Mutations in a nanobody designed against a Chloropicon ubiquitin-conjugating enzyme E2

Target sequence, possibly one domain of the enzyme: MANIPRSFRLLEELERAEKGQVDGTISYGLDQEDDVNLVHWVASIMDRNGDLHSLKLECSPEYPNKPPKVYFTPRIDNKHVLPDGQVNTNFWMIKDWNSSYSIEKLLKAIRDNIILGRRM

Starting nanobody sequence: QVQLQESGGGLVQAGGSLRLSCAASGRTSGIKARGWFRQAPGKEREFVAAIIINLGITYDADSVKGRFAISRDNAKNTVYLQMNSLKPEDTAVYYCAASDSYLPVDDYESYKYWGQGTQVTVSS

Predicted structure:
Amino acid sequence: MANIPRSFRLLEELERAEKGQVDGTISYGLDQEDDVNLVHWVASIMDRNGDLHSLKLECSPEYPNKPPKVYFTPRIDNKHVLPDGQVNTNFWMIKDWNSSYSIEKLLKAIRDNIILGRRM
Amino acid sequence: QVQLQESGGGLVQAGGSLRLSCAASGRTSGIKARGWFRQAPGKEREFVAAIIINLGITYDADSVKGRFAISRDNAKNTVYLQMNSLKPEDTAVYYCAASDSYLPVDDYESYKYWGQGTQVTVSS
């Protein structure tokens, strides 16, 4: 089975976001229009009140074999968010990253576990 | 509707160079990728090179890497294929193509619009 090149994978993810084929509470795209290496991304996640939380992601040359680095900008107070706004690499989806995961899937996990939280 | 027209093909000696052009007309604002493919007699159409229009990212087939370069002129709505160090095995009909999707850039089935092709013949 042939591996898909990093740029093909990221362009597919970009196209999904541009065509609105992602979860309605999530948006993402390139930070700069001329980022030929597809490294710097921006995202927004909507919370229960309709407020938007802004994030930045960095996709290394090893993406999707390695997860993006993710930052809340500005930071939020949460046990999974470091003082500089970075989502802790011990967060389960980052810790147990799978190359089949995507930017959308990671943002949904962050939405569900960090922004919205689980309550009983 | 998008129309594509190739030019610049011809006969050239091995080691020589050619530059192919592909002008696009019509409703081009939705085009995400432009590419070049080629087909030699008895063979399947094969990917040569592609460019993502809004990002400038280029892709080259391994068989032409270092010898061919795709580029574009936004003002003329034209893409080019510079072909250097030509070999007899580069002899083929060269087709330009355009897609309203980014991916996959090397799969001819992803390209919606095609030119009629231009013959490139490299003599030994």

The site comprised a helical face of the target (Phe8, Leu11, Glu12, Leu14, Glu15, Glu18 and Lys19), the strand residue Leu30, and a loop (Glu33, Asp34, Asp35, Val36 and Leu38). It thus mixed hydrophobic side chains with acidic ones. Residues are numbered sequentially along each chain, without an antibody numbering scheme. Every structure and binding outcome described here was computed, and none was measured.

In the starting model, the binder's CDR3 lay along the helix, CDR2 reached from the helix to the loop, and CDR1 supplied a salt bridge. Each mutant was made from, and compared with, the best design so far, called the parent sequence.

From what the model says, Ile52 to Leu in CDR2 with Tyr102 to Ser in CDR3 likely diminished binding greatly. In the parent sequence, Ile52 rested on the target's Leu11, while Tyr102 lay across Leu11, Leu14, Glu15 and Glu18 and hydrogen-bonded to both glutamates. The mutant could not be placed reliably, so its contacts were unknown. Serine is probably too small to cover the same stretch of helix.

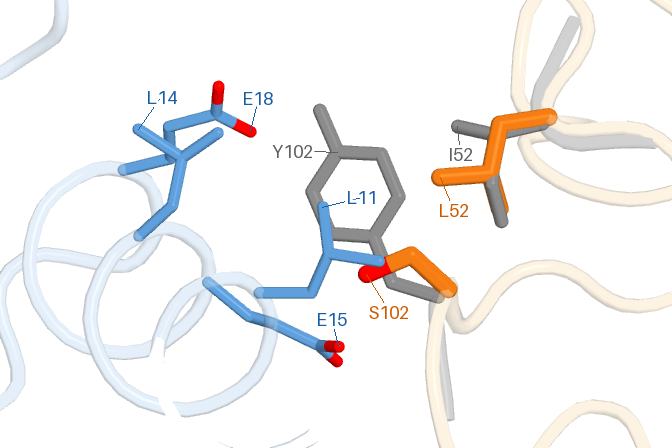
Tyr102 to Ser and Ile52 to Leu, overlaid on the parent pose near target Leu11, Leu14, Glu15 and Glu18, with old side chains gray, new ones orange and target residues blue. Here and below, any dashes link polar atoms that lie close in one sampled model; the text counts only contacts that most of the models share.

Following Ile57 to Leu in CDR2 and Leu103 to Gly in CDR3, the complex was predicted to be much less stable. Ile57 had met the target's Val36 and Leu38, and Leu103 had nestled against its Phe8, Leu11 and Glu12. No dependable pose emerged. Glycine removes a hydrophobic side chain and loosens the backbone, making it the likelier cause.

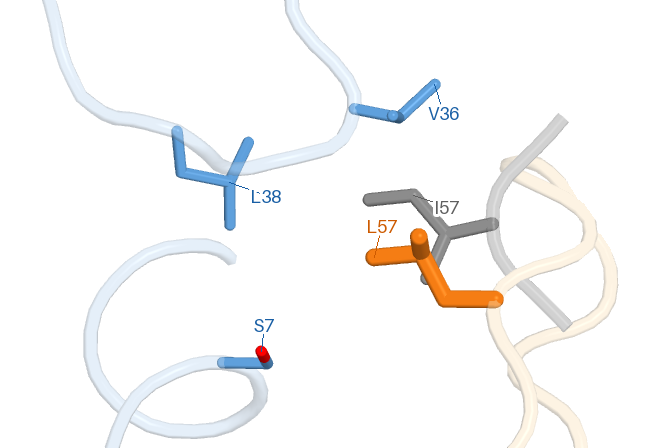
Ile57 to Leu, with target Ser7, Val36 and Leu38.

In this model, Ser101 to Glu with Leu103 to Gln, both in CDR3, appeared to leave the binder far worse at binding. Ser101 had hydrogen-bonded to the target's Glu15, where another carboxylate would be expected to repel. Glutamine meanwhile brought a polar group toward the target's Phe8 and Leu11. Either could explain why the binder found no settled position.

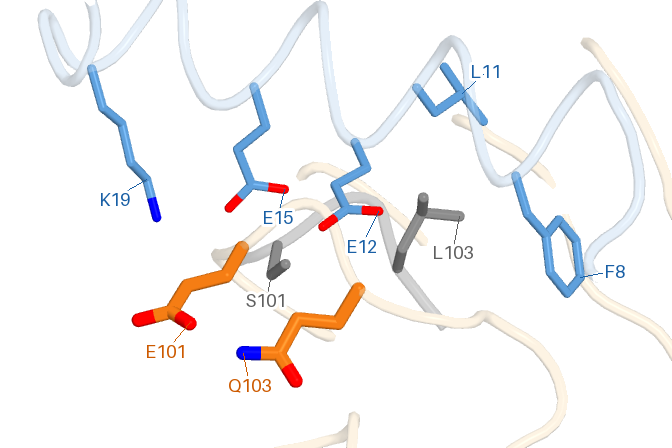
Leu103 to Gln and Ser101 to Glu, overlaid on the parent pose near target Phe8, Leu11, Glu12, Glu15 and Lys19.

With Tyr59 to Met in CDR2 and Ser101 to Phe in place, predicted binding fell. Tyr59 had hydrogen-bonded to the target's Ser7 and leaned on Phe8. Both mutations removed a hydroxyl, so the bonds to target Ser7 and Glu15 were probably forfeited, although the pose was too uncertain to show this.

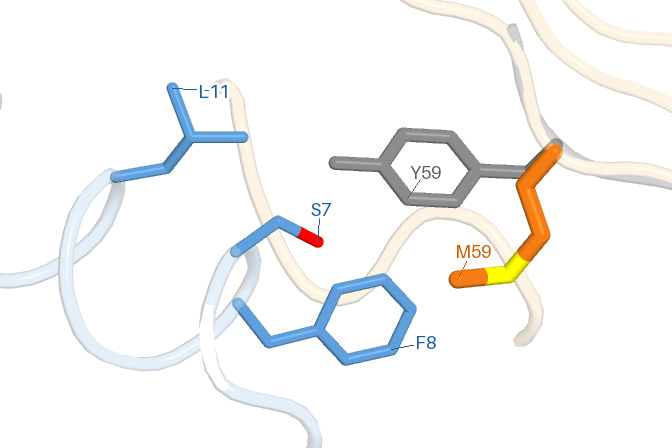
Tyr59 to Met, overlaid on the parent pose near target Ser7, Phe8 and Leu11.

As a result of Tyr102 to His and Asp106 to Gly, both in CDR3, much of the computed affinity was lost, along with any reliable pose. Histidine keeps a ring but is shorter than tyrosine, and may not span the target's Leu11 to Glu18. Asp106 had made no consistent target contact, though glycine there could have loosened the loop.

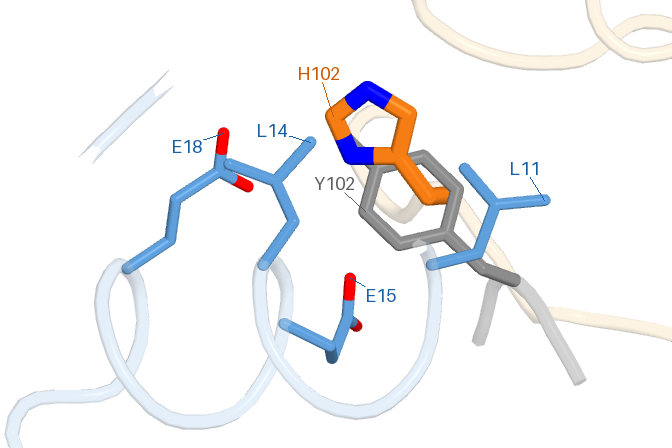
Tyr102 to His, with target Leu11, Leu14, Glu15 and Glu18.

When the binder was modified through Tyr59 to Asp and Tyr102 to Phe, its predicted affinity fell. Aspartate replaced the ring beside the target's Phe8 with a charge, and phenylalanine lacked the hydroxyl that presumably bonded to target Glu18. The placement was again uncertain. This decline was milder than in the earlier Tyr102 mutants, hinting that a six-membered ring retained some value.

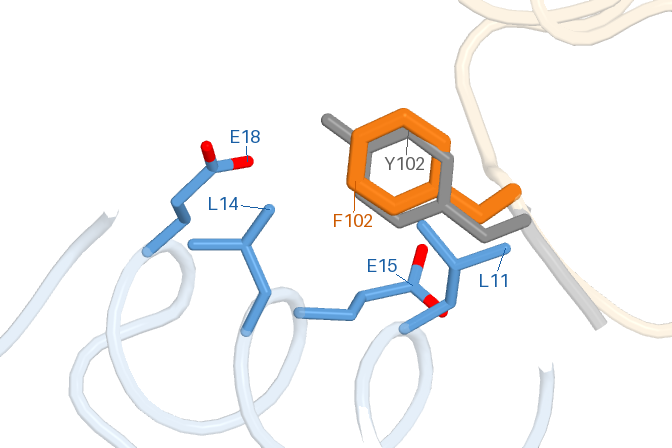
Tyr102 to Phe, with target Leu11, Leu14, Glu15 and Glu18.

The model suggested that Ile57 to Met with Tyr59 to Met likely diminished binding, and it gave no trustworthy arrangement of the chains. Flexible side chains replaced a branched one at the target's Val36 and Leu38 and an aromatic one at its Ser7 and Phe8. Hydrophobicity alone apparently did not substitute for the original shapes and hydrogen bond.

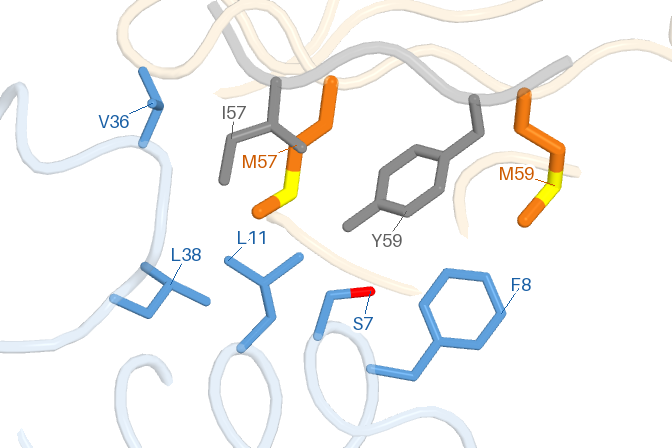
Ile57 to Met and Tyr59 to Met, with target Ser7, Phe8, Leu11, Val36 and Leu38.

Following Ile52 to Leu and Leu103 to Ile, the modelled complex was much less stable and had no well-defined pose. Both original residues had touched the target's Leu11, and each mutation merely moved a branch point. The contacts did not explain so large an effect, though a tight fit around that leucine is one possibility.

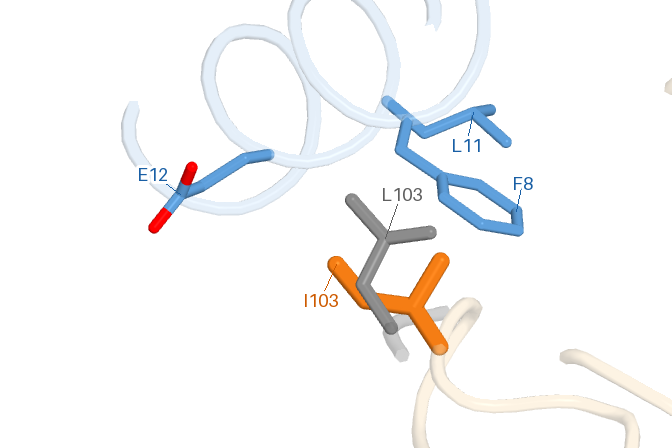
Leu103 to Ile, with target Phe8, Leu11 and Glu12.

In this model, Asn54 to Lys in CDR2 with Tyr102 to Leu appeared to make the binder far worse at binding. Asn54 had only grazed the target's Glu33. Lysine might have paired with that acid, but no credible pose showed it. Leucine offered neither tyrosine's flat ring nor its hydroxyl to the helix, a probable source of the loss.

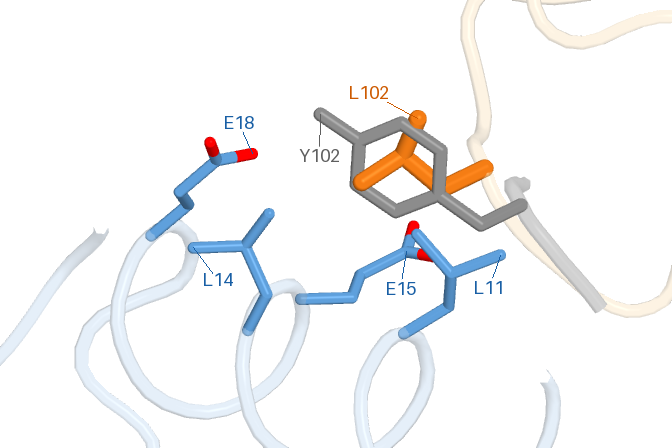
Tyr102 to Leu, with target Leu11, Leu14, Glu15 and Glu18.

With Leu55 to Arg in CDR2 and Leu103 to Asp in place, predicted binding dropped sharply and the pose became uncertain. Leu55 had sat against the target's Leu30, and Leu103 against its Phe8, Leu11 and Glu12. Both hydrophobic contacts now faced the cost of burying a charge, and the aspartate may also have been repelled by target Glu12.

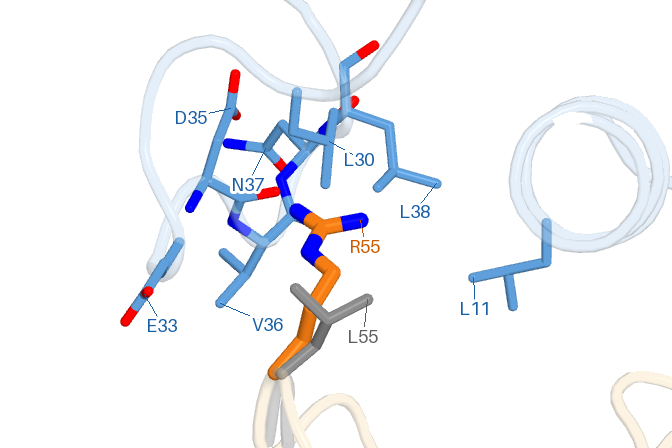
Leu55 to Arg, overlaid on the parent pose near target Leu11, Leu30 and the Glu33 to Leu38 loop.

As a result of Asn54 to Ile and Tyr102 to Arg, computed affinity was greatly reduced. Asn54 had offered little contact to lose, whereas arginine had to replace tyrosine on the helix. Its charge might seem suited to the target's Glu15 and Glu18, but the model could not settle the binder there. Covering the neighboring leucines probably mattered too.

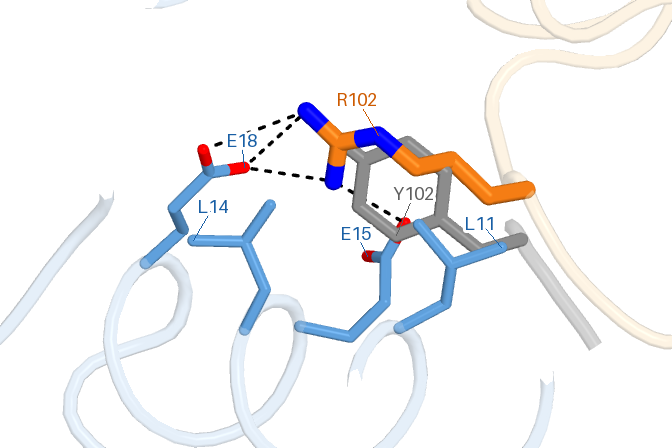
Tyr102 to Arg, with target Leu11, Leu14, Glu15 and Glu18.

Modified through Asn54 to Gly and Leu55 to Gly, the binder lost much of its predicted affinity and could not be positioned with confidence. The side chains that had brushed the target's Glu33 and met Leu30 were gone, and consecutive glycines probably made the tip of CDR2 more mobile.

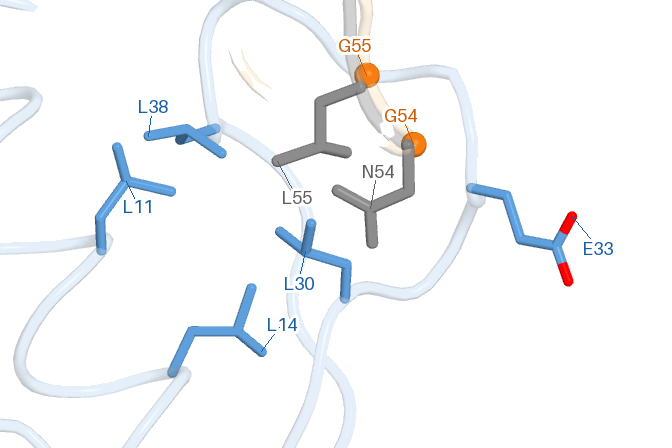
Leu55 to Gly and Asn54 to Gly, overlaid on the parent pose near target Leu11, Leu14, Leu30, Glu33 and Leu38.

From what the model says, Lys32 to Arg in CDR1 with Leu55 to Pro likely enhanced binding greatly. Arg32 kept the lysine's salt bridge to the target's Glu18 and also lay against Lys19, despite their like charges. Pro55 kept the contact with target Leu30 and added Asp34, Asp35, Val36 and Leu38. Elsewhere, the binder's Asp100 gained a backbone hydrogen bond with target Lys19, while its Val105 left target Phe8. Proline's compact ring may have fixed CDR2 in a shape suited to the target loop, but the two mutations' contributions could not be separated. This mutant became the parent sequence.

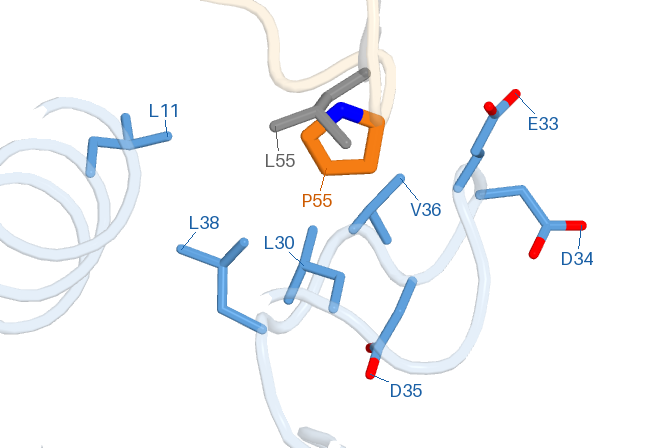
Leu55 to Pro, with target Leu11, Leu30 and the Glu33 to Leu38 loop.

Following Tyr59 to Ile and Tyr102 to Asp, the predicted complex was far less stable than that of the new parent sequence, and its geometry was unresolved. Isoleucine could not reproduce the side-chain hydrogen bond to the target's Ser7. Aspartate removed the ring from the helix and probably put negative charge near target Glu15 and Glu18.

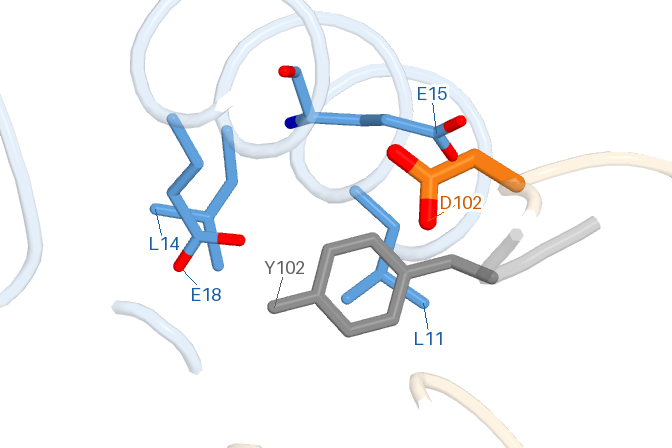
Tyr102 to Asp, overlaid on the parent pose near target Leu11, Leu14, Glu15 and Glu18.

In this model, Asn54 to Asp with Pro55 to Val appeared to leave the binder much worse at binding, without a dependable pose. Aspartate added an acid where Asn54 had skimmed the target's Glu33, inviting repulsion. Valine gave up the backbone restraint that may have supported Pro55's broad contact with the target loop.

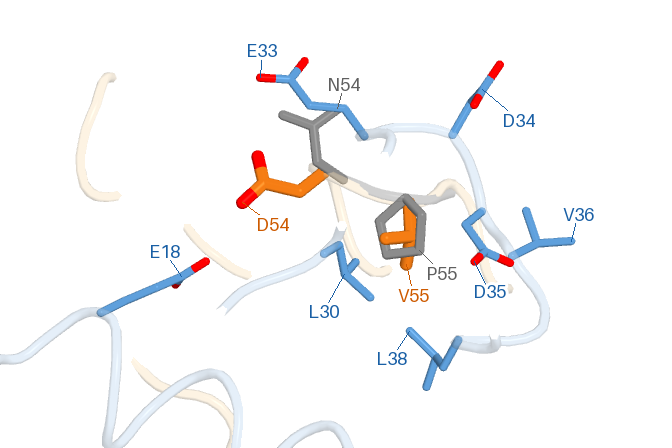
Pro55 to Val and Asn54 to Asp, overlaid on the parent pose near target Glu18, Leu30 and the Glu33 to Leu38 loop.

With Pro55 to Arg and the CDR3 mutation Asp100 to Tyr in place, predicted binding fell steeply. No reliable pose showed whether Asp100's backbone bond with the target's Lys19 survived. Both mutants with arginine at 55 had now fared poorly, suggesting that the target's Leu30, Val36 and Leu38 mattered more to this position than the nearby acids.

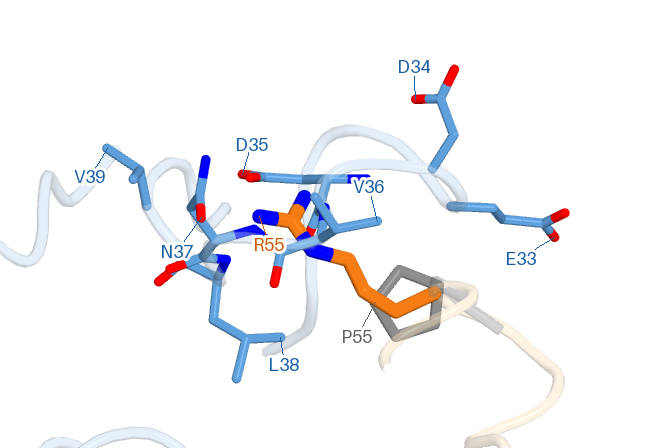
Pro55 to Arg, overlaid on the parent pose near target residues Glu33 to Val39.

As a result of Asp100 to Glu and Pro104 to Tyr, both in CDR3, predicted affinity was gained. Glu100 lost the backbone bond and only lightly touched the target's Glu15 and Lys19. Pro104 had made no consistent contact, but Tyr104 settled against target Phe8. The binder's Tyr59 left that ring, while its Leu103 regained a contact with target Glu12 seen in the starting design. The new aromatic pairing was a plausible source of the gain, though it was never tested alone. Both mutations were carried into the parent sequence.

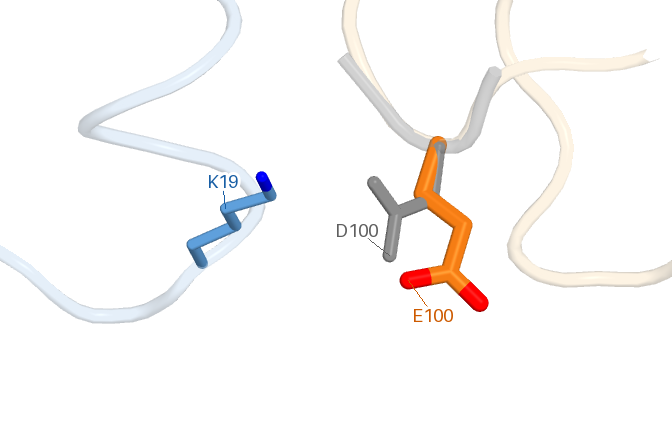
Asp100 to Glu, with target Lys19.

When the binder was modified through Arg32 to His and Pro55 to Ile, its predicted affinity fell. His32 made a hydrogen bond to the target's Glu18 in place of the salt bridge and no longer met Lys19. Ile55 touched target Leu30 and Leu38 but missed Asp34, Asp35 and Val36. The binder's Ile52 also lost target Leu11, and a new contact between its Leu103 and target Glu15 apparently did not compensate. The parent sequence was retained.

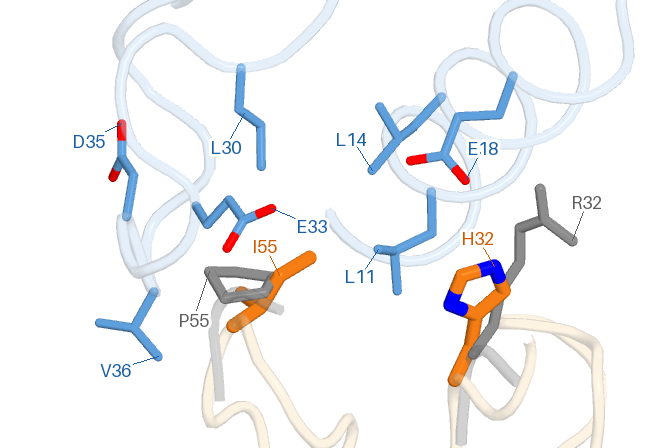
Pro55 to Ile and Arg32 to His, with target Leu11, Leu14, Glu18, Leu30, Glu33, Asp35 and Val36.

The best design overall carried Lys32 to Arg, Leu55 to Pro, Asp100 to Glu and Pro104 to Tyr. It was predicted to bind far better than the starting design, with a confidently modelled interface.

Final nanobody sequence: QVQLQESGGGLVQAGGSLRLSCAASGRTSGIRARGWFRQAPGKEREFVAAIIINPGITYDADSVKGRFAISRDNAKNTVYLQMNSLKPEDTAVYYCAASESYLYVDDYESYKYWGQGTQVTVSS

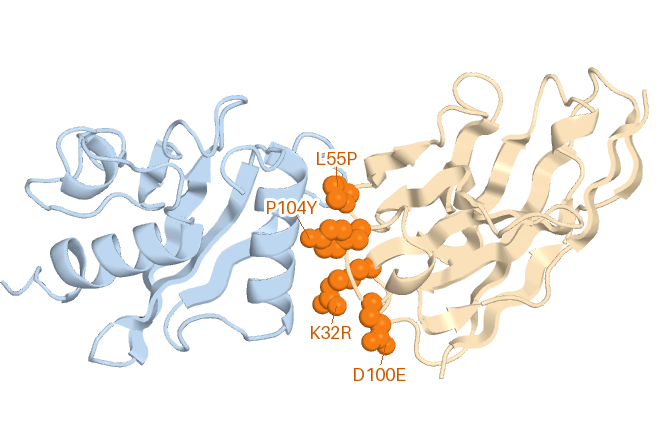
The final complex, with the target pale blue, the binder pale orange and side chains that differ from the start as orange spheres.

Because mutations always came in pairs, preferences at single positions remain inferences. On the helix, the predictions favored tyrosine at binder position 102, covering the target's Leu11 and Leu14 while hydrogen-bonding to Glu15 and Glu18. They favored Leu103 and Ile52 around target Leu11, an aromatic residue at 104 against target Phe8, a small hydrogen-bonding residue such as Ser101 at target Glu15, and a long positive side chain at 32 for target Glu18. At the target's strand and loop, they favored a compact, rigid Pro55, with Ile57 on target Val36 and Leu38 and Asn54 beside target Glu33. Tyr59 was never replaced with benefit, although its contact with target Phe8 appeared dispensable.

The predictions argued against replacing Tyr102, putting charge or glycine at 55 or 103, or adding acids at 54 or 101 beside the target's glutamates. Even exchanges between leucine and isoleucine were poorly tolerated. Despite its many acids, this site appeared to favor closely fitted hydrophobic side chains, with polar partners placed at their edges.